The target is a cupin from Natrialba.

Target sequence: MSYRKVNYEEVDQVSSAMHVLSDPLETEQVGVTVARCDPDWKSKPHDHTDNDHEEVYVLIEGEATVVVDDDPVAMEAGDALWIPPESTRQIRNGDTESAFVLVSAPSLRDDDGDGNGDSDGDGNGSGNGDWLLSGFAG

Starting nanobody, numbered sequentially along the chain: DVQLQASGGGSVQAGGSLRLSCVASQNNFDDYSYGWYRQVPGSQRERVALIGNKKADYAGSVEGRFTISRDNAKNSIYLQMNNLKPEDSAVYYCRASNVGLYWGQGTQVTVSS

Modelled complex:
């Protein structure tokens, strides 16, 4: 099988908003969720220190606030917000419906500072592919 | 944080049954979608069964024989496997998914013909 396709409206929701696409797409590392947020909906605050994933929240419709480590970040459609694994995050929707695409993937920076999942740490920035590690690095 | 503890694997003869369990270690259990995946050596991990809030979805090869369920009060996900076949032999993994992905440790299922 060379690809998989799913429409998020066919995926059962959790948390009253979250259509988790990662399972029907059978991804191994990339998390992808569409959140359709009703007025006044809030996600539960959480972080990702246990799986060490970085996240990007893209607001595609409406307006909302994302609280990152107690710092409220106002979001309007088109905004993208990168969130490191150690930060606590919470979506707080306003009084109109909004929609997010939420993406996660394993963080590559652990090898330099955290020691979790030990591997041969290469120095960053050797040669012309400075932003690459063995291929591509973030 | 989600930590997943899978159990219930073992050896059984063809036609037999096993029940796998996966316990999640936290308060926000109901915010996740859950699935069982399996892997034989040299192959990619494949989806076996998924469960969101209440809808279940199955791989065609196990439909009618396997049942996934979740018990939000016990923070647990189960896979009841009936009428087992040798081709069901694999390492089975549970996974919790929302934006982030969380894998449990594998549990071996071996079905003898």
């Amino acid at each position: 099988m060379s690809y998989r396709k799913v429409n998020y409206e066919e995926v059962d929701q959790v948390s009253s908003a979250m259509h988790v696409l990662s399972d029907p797409l059978e991804t191994e590392q990339v998390g992808v969720t569409v959140a359709r947020c009703d007025p006044d909906w809030k996600s539960k605050p959480h972080d990702h220190t246990d799986n060490d994933h970085e996240e990007v929240y893209v607001l595609i419709e409406g307006e909302a606030t994302v609280v990152v480590d107690d710092d409220p970040v106002a979001m309007e459609a088109g905004d993208a917000l990168w969130i490191p694994p150690e930060s606590t995050r919470q979506i707080r929707n306003g009084d109109t419906e909004s929609a997010f695409v939420l993406v996660s993937a394993p963080s590559l920076r652990d090898d330099d500072g955290d020691g979790n999942g030990d591997s041969d740490g290469d120095g960053n920035g050797s040669g012309n592919g400075d932003w690459l590690l063995s291929g591509f690095a973030g | 944080d989600v930590q997943l503890q899978a159990s219930g694997g073992g050896s059984v003869q063809a036609g037999g049954s096993l029940r796998l369990s996966c316990v999640a270690s936290q308060n926000n259990f109901d915010d996740y979608s859950y699935g069982w995946y399996r892997q034989v050596p040299g192959s990619q991990r494949e989806r076996v069964a998924l469960i969101g809030n209440k809808k279940a979805d199955y791989a065609g090869s196990v439909e009618g024989r396997f049942t996934i369920s979740r018990d939000n009060a016990k923070n647990s996900i189960y896979l009841q496997m009936n009428n087992l076949k040798p081709e069901d032999s694999a390492v089975y993994y549970c996974r919790a998914s929302n934006v982030g992905l969380y894998w449990g440790q594998g549990t071996q299922v071996t079905v003898s013909s």

All structures and outcomes described here come from computed predictions, not from measurements.

## Variant 1: D31L+V99L+Y102N

D31L+V99L+Y102N is predicted to diminish binding. In the starting binder, Asp31 in CDR1 hydrogen-bonds to target Ser15 and forms a salt bridge with target Lys44. In CDR3, Val99 rests against target Glu55 and Leu102 to Ser104, while Tyr102 hydrogen-bonds to target His48. The variant cannot be placed reliably, and no single substitution can be blamed. The starting design remains the parent sequence, on which the next variant is built.

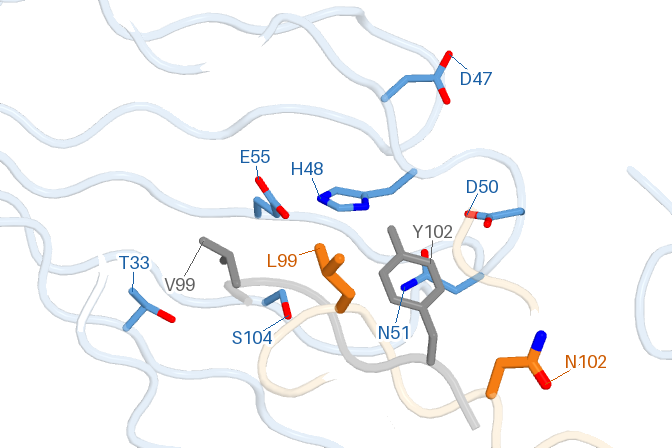
V99L and Y102N laid onto the parent's pose near target His48, Asn51 and Ser104, with old side chains gray, new ones orange and target residues blue. Each close-up shows one of several predicted models, with close polar atoms joined by dashes; the text goes by what most predictions agree on, which may be fewer bonds.

## Variant 2: N98W

With N98W, predicted binding is essentially unchanged. Asn98 in CDR3 bonds to target Thr33 through its backbone. Tryptophan keeps that bond, adds one to target Ser15 and lies against Met18 and His46, while binder Tyr37 loses its bond to target Asp23. The added contacts bring no net benefit, and the parent sequence stays.

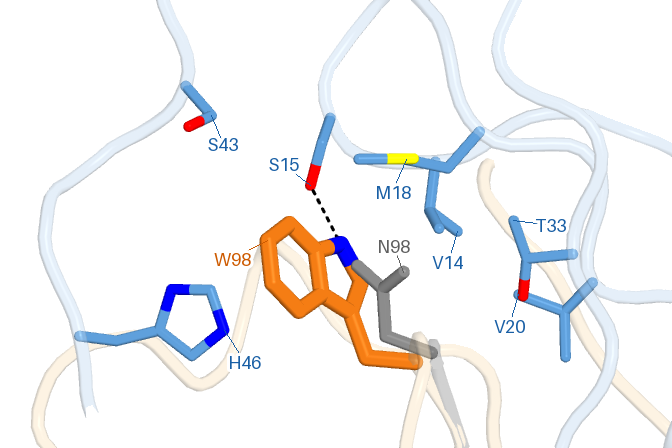
N98W beside target Ser15, Met18, Thr33 and His46.

## Variant 3: D31F+R95K

D31F+R95K is predicted to be harmless, though no improvement, and is not kept. Arg95 in CDR3 pairs with target Asp23 and hydrogen-bonds to the backbone of Ser22 and Thr27. Lysine retains only the salt bridge, which suggests that the charge matters most. Binder Phe31 gives up aspartate's polar contacts and merely grazes target Val14 and Ser15.

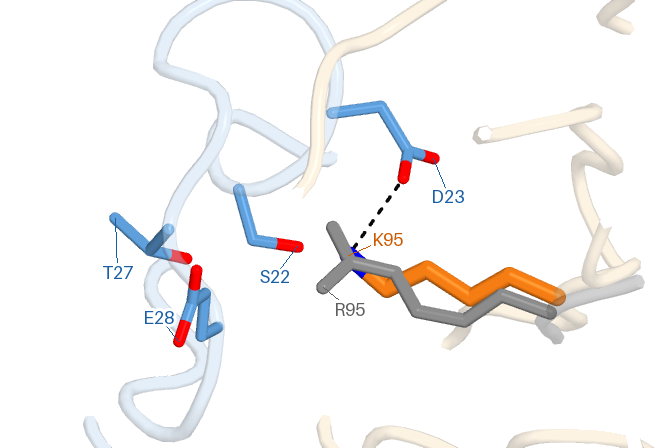
R95K with target Ser22, Asp23 and Thr27.

## Variant 4: L101F

L101F is predicted to boost binding. Leu101 in CDR3 lies along target Gln29, Val30 and Gly31, and phenylalanine extends this contact to Ser22 and Glu28. The broad ring probably covers the patch better, outweighing the loss of hydrogen bonds from its own backbone to target Asn51 and from binder Tyr102 to target His48. This variant becomes the parent sequence.

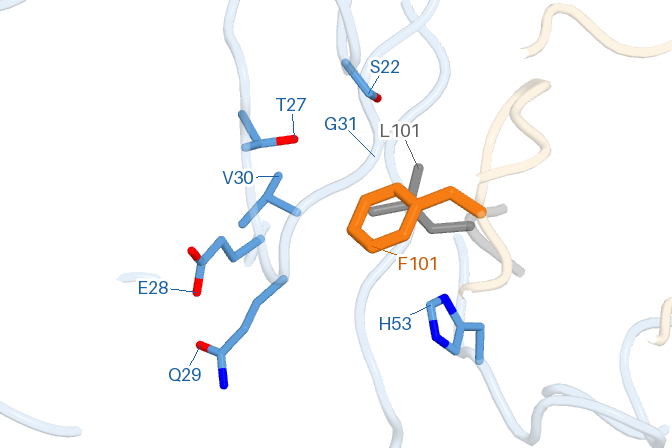
L101F against target Ser22 and Glu28 to Gly31.

## Variant 5: N53Y+K54R+S97Y

The modelled interaction gets much weaker with N53Y+K54R+S97Y, and the variant is dropped. In the parent, Asn53 and Lys54 of CDR2 bond through their backbones to target Asp12, and Ser97 of CDR3 bonds to target Asp23. Two bulky tyrosines might crowd these sites, but there is no dependable model of the complex to confirm it.

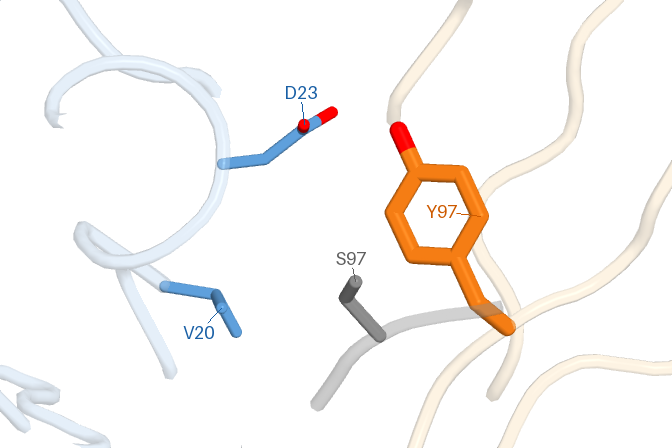
S97Y near target Val20 and Asp23.

## Variant 6: N53G+V99I

Predicted binding is improved by N53G+V99I. Binder Gly53 keeps the bond to target Asp12 and adds a backbone-to-backbone bond with Gln13, perhaps because glycine lets the loop adjust. Binder Ile99, one carbon larger than valine, loses the backbone bond to target Ser104 but reaches Tyr57 as well as Glu55, Leu102 and Val103. Either substitution could be responsible, and both enter the parent sequence.

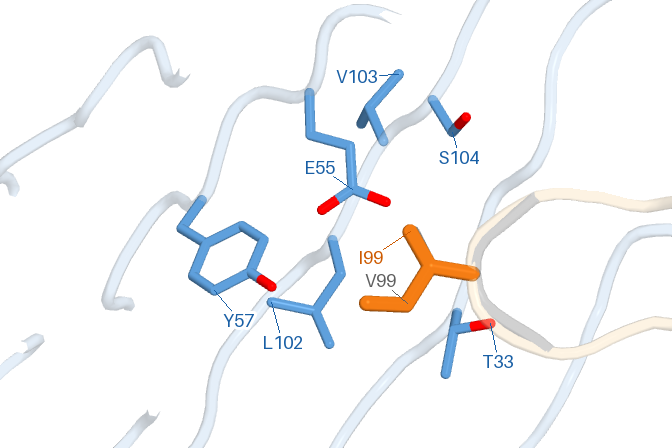
V99I among target Glu55, Tyr57, Leu102 and Val103.

## Variant 7: F101P

F101P is predicted to be very harmful. The binder's aromatic ring covers target Ser22 and Glu28 to Gly31, whereas proline only brushes Glu28, Gln29, Asn51 and His53. Neighbouring binder Ile99 also loses contact with target Glu55. Lost surface and a constrained backbone probably both contribute, and Phe101 stays.

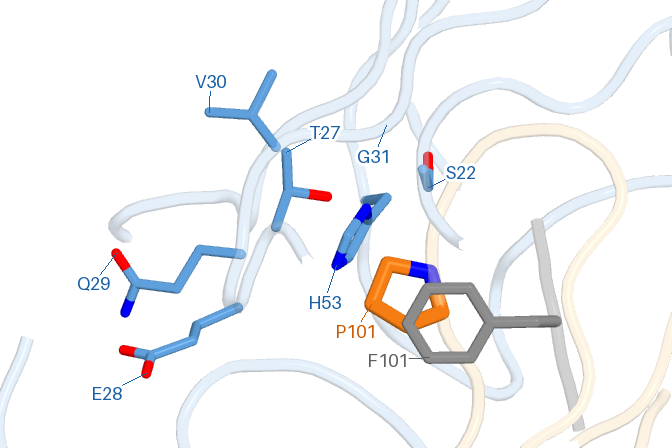
F101P with target Ser22, Glu28, Gln29 and His53.

## Variant 8: D31I+G52H

D31I+G52H reduces predicted binding. Binder Ile31 cannot reproduce aspartate's bonds to target Ser15 and Lys44. In CDR2, where Gly52 makes little contact, histidine meets target Val11 and bonds to the backbone of Asp12, but binder Gly53 loses its own bond to that residue. The cost could lie in either loop, and neither substitution is kept.

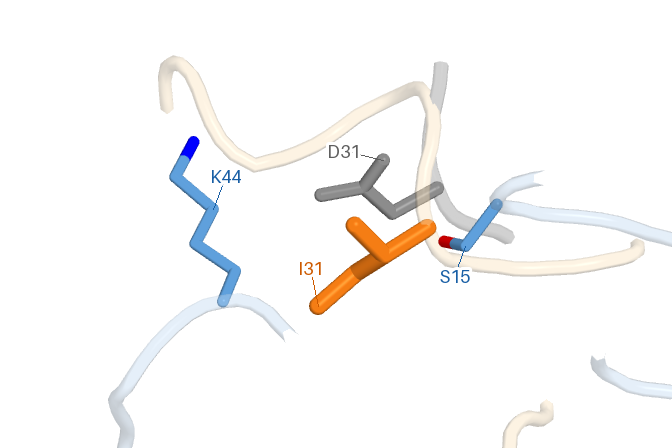
D31I beside target Ser15 and Lys44.

## Variant 9: G100P

With G100P, the modelled interaction gets weaker. Gly100 in CDR3 hardly meets the target, while proline presses against its His48, Asn51 and His53. Binder Asn98 also exchanges its backbone bond to target Thr33 for a side-chain bond. The contacts alone do not explain the decline, although the loop may need glycine's flexibility. The parent sequence is retained.

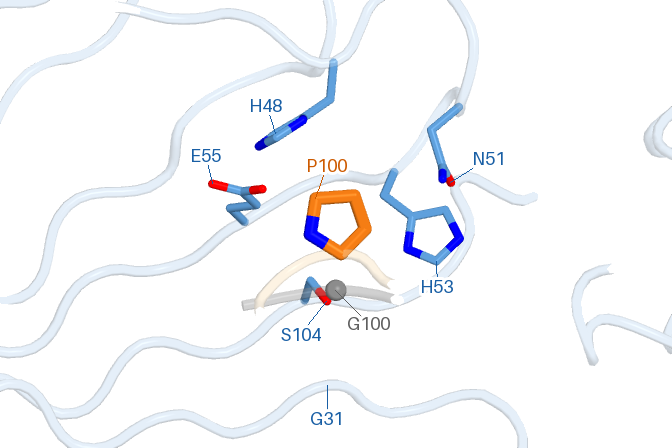
G100P near target His48, Asn51 and His53.

## Variant 10: R95T

R95T is predicted to diminish binding sharply, and no reliable bound arrangement emerges. Threonine is short and neutral, so it cannot replace the binder arginine's salt bridge to target Asp23 and is unlikely to reach the backbone of Ser22 and Thr27. Together with the tolerated lysine in variant 3, this points to a need for a long, positive side chain. Arg95 stays.

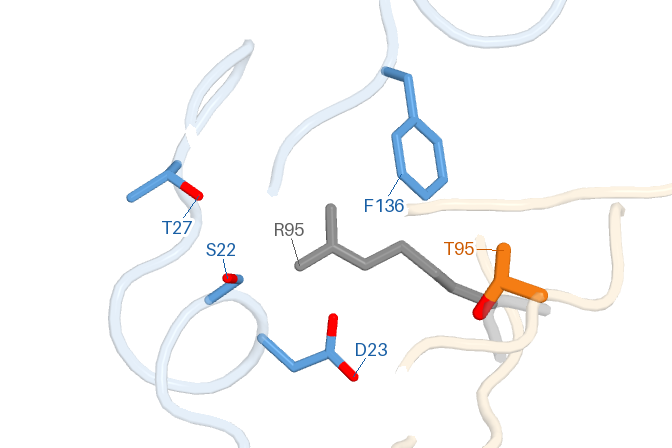
R95T with target Ser22, Asp23 and Thr27.

## Variant 11: Y32R+K55R+Y102H

Predicted binding is greatly reduced by Y32R+K55R+Y102H, which is discarded. In the parent, binder Tyr32 skims target Val14, binder Lys55 contacts target Asp12 and bonds to it through the backbone, and binder Tyr102 hydrogen-bonds to target Asn51. The variant's placement is too uncertain to show which change does the damage.

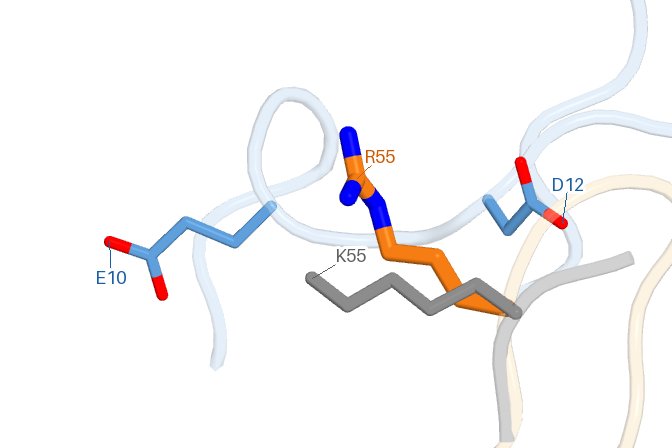
K55R laid onto the parent's pose, near target Glu10 and Asp12.

## Variant 12: N98G

N98G is predicted to be harmful. The backbone bond from this CDR3 position to target Thr33 survives, but binder Phe101 loses contact with target Ser22. Removing the side chain may loosen the loop, although binder Ile99 gains contacts, so the explanation is tentative. The parent sequence does not change.

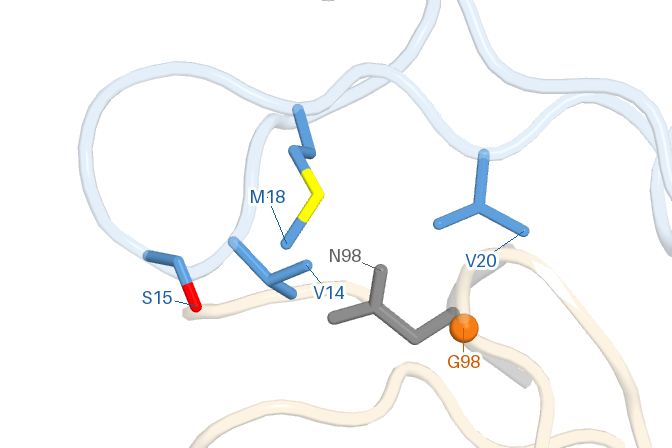
N98G near target Ser15, Met18 and Val20.

## Variant 13: L50N+K54D+N98L

The modelled interaction gets stronger with L50N+K54D+N98L. Binder Leu98 keeps the backbone bond to target Thr33 and adds a hydrophobic contact with Met18. In CDR2, Asn50 still touches target Asp23 but no longer Pro24, and Asp54 preserves the backbone bond to target Asp12 despite the charge reversal. Elsewhere, framework Gln44 gains a bond to target Glu28, while binder Ser97 loses its bond to target Asp23. The credit cannot be divided, and all three substitutions pass into the parent sequence.

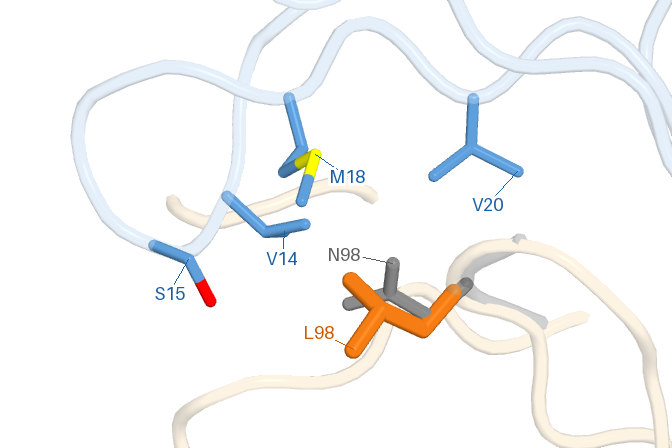
N98L beside target Met18 and Val20.

## Variant 14: G52M+K55H+L98M

G52M+K55H+L98M is predicted to diminish binding and is set aside. Binder Met52 reaches target Val11 and Val20, but binder residues 53 and 55 both lose their backbone bonds to target Asp12. Binder Met98 also lacks leucine's contact with target Met18. As in variant 8, a large residue at position 52 coincides with disrupted CDR2 bonding, though neither variant isolates its effect.

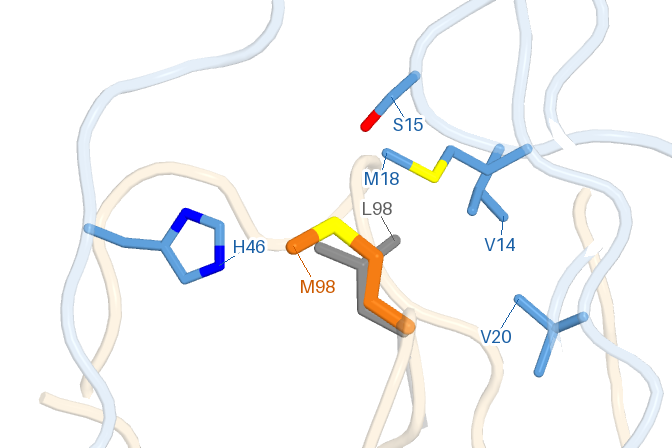
L98M with target Met18, Val20 and His46.

## Variant 15: G53D

G53D leaves predicted binding about the same. Binder Asp53 retains both backbone bonds, to target Asp12 and Gln13, and adds contact with Gln13 and Val14. Glycine is therefore not required for these bonds, and the position seems to act mainly through its main chain. The parent sequence keeps Gly53.

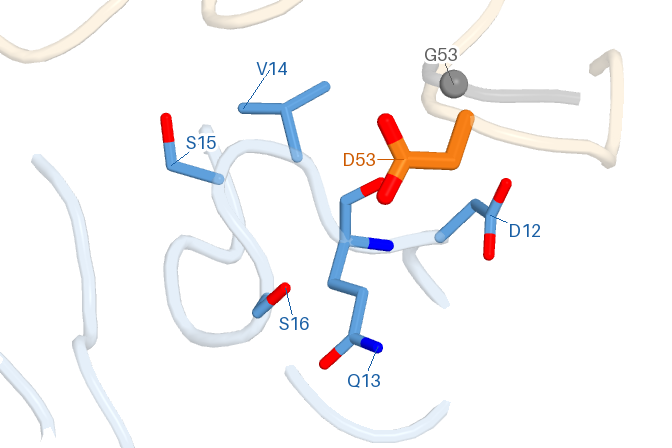
G53D alongside target Asp12, Gln13 and Val14.

## Variant 16: D31V+Y34K+R95S

D31V+Y34K+R95S is predicted to be severely harmful and is not carried forward. Binder Ser95 scarcely reaches target Asp23, losing arginine's salt bridge and hydrogen bonds. Binder Val31 touches target Lys44 without pairing with its charge, and binder Lys34 makes no lasting contact where tyrosine makes only a faint one. Variant 10 makes position 95 the likeliest cause, though the others may contribute.

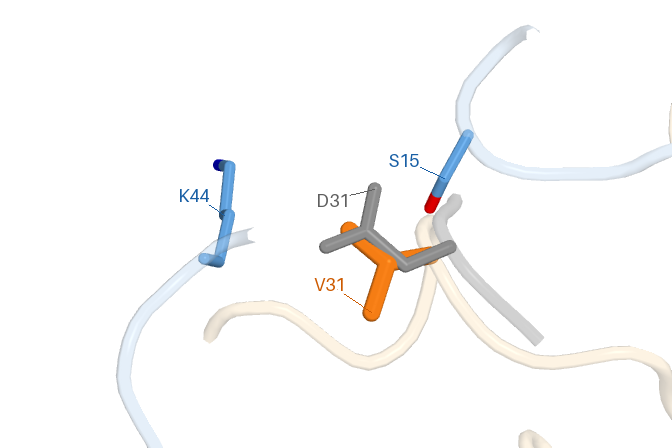
D31V beside target Ser15 and Lys44.

## Variant 17: L98G+I99P

Predicted binding is reduced with L98G+I99P. Binder Gly98 still bonds to target Thr33 but gives up Met18. Binder Pro99 keeps target Leu102 and gains a backbone bond to Ser104, yet loses Glu55, Tyr57 and Val103. Thinner hydrophobic contact along CDR3 is a plausible reason, and the parent sequence stands.

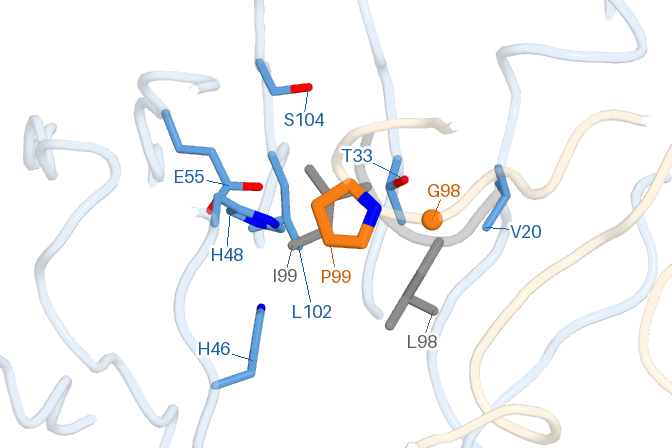
L98G and I99P near target Thr33, Glu55, Leu102 and Ser104.

## Variant 18: F101L

With F101L, which restores the starting residue, the modelled interaction gets weaker. Binder Leu101 lies on target Gln29 to Gly31 but misses Ser22 and Glu28. New bonds from framework Arg45 and Trp103 to target Glu28 apparently do not compensate. This mirrors variant 4 in a different background, and Phe101 is kept.

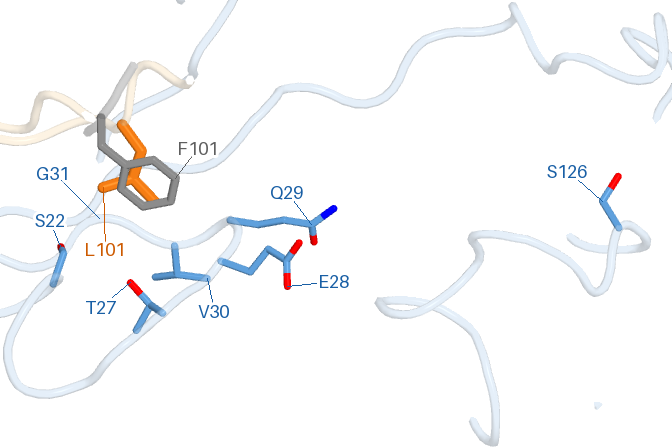
F101L against target Ser22 and Glu28 to Gly31.

## The resulting design

The best design is variant 13, which carries L50N+N53G+K54D+N98L+V99I+L101F. Its predicted binding is greatly improved over the start, and its interface is modelled with confidence.

Final sequence: DVQLQASGGGSVQAGGSLRLSCVASQNNFDDYSYGWYRQVPGSQRERVANIGGDKADYAGSVEGRFTISRDNAKNSIYLQMNNLKPEDSAVYYCRASLIGFYWGQGTQVTVSS

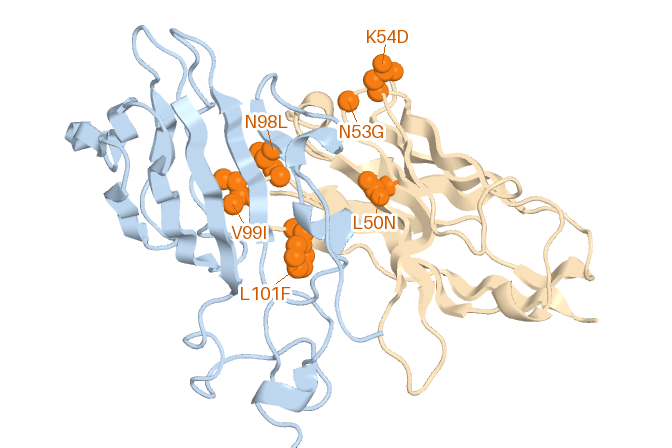
The whole final complex, with the target pale blue, the binder pale orange and side chains that differ from the start as orange spheres.

## What this target wants from a binder

The predictions favor a CDR3 that combines a positive anchor with hydrophobic contacts. Binder position 95 needs a long, basic side chain facing target Asp23, either arginine or apparently lysine. At position 101, phenylalanine is preferred to leucine for covering target Ser22 and the stretch from Glu28 to Gly31. Aliphatic residues appear to suit positions 98 and 99, with leucine against target Met18 and isoleucine against target Tyr57, Leu102 and Val103, although each arrives with other substitutions. Bulk alone, as with tryptophan at 98, adds no predicted benefit.

Around this core, the favored designs keep the backbone of binder residues 53 to 55 bonded to target Asp12 and Gln13, with glycine or aspartate acceptable at 53. They also retain binder Tyr102 beside target Asn51 and binder Asp31 beside target Lys44, although variant 3 suggests that this salt bridge is dispensable.

The predictions argue against a short, neutral residue at binder position 95, glycine at 98 and proline at 100 or 101. With less certainty, because the evidence comes from combined substitutions, they also disfavor proline at 99 and large side chains at 52.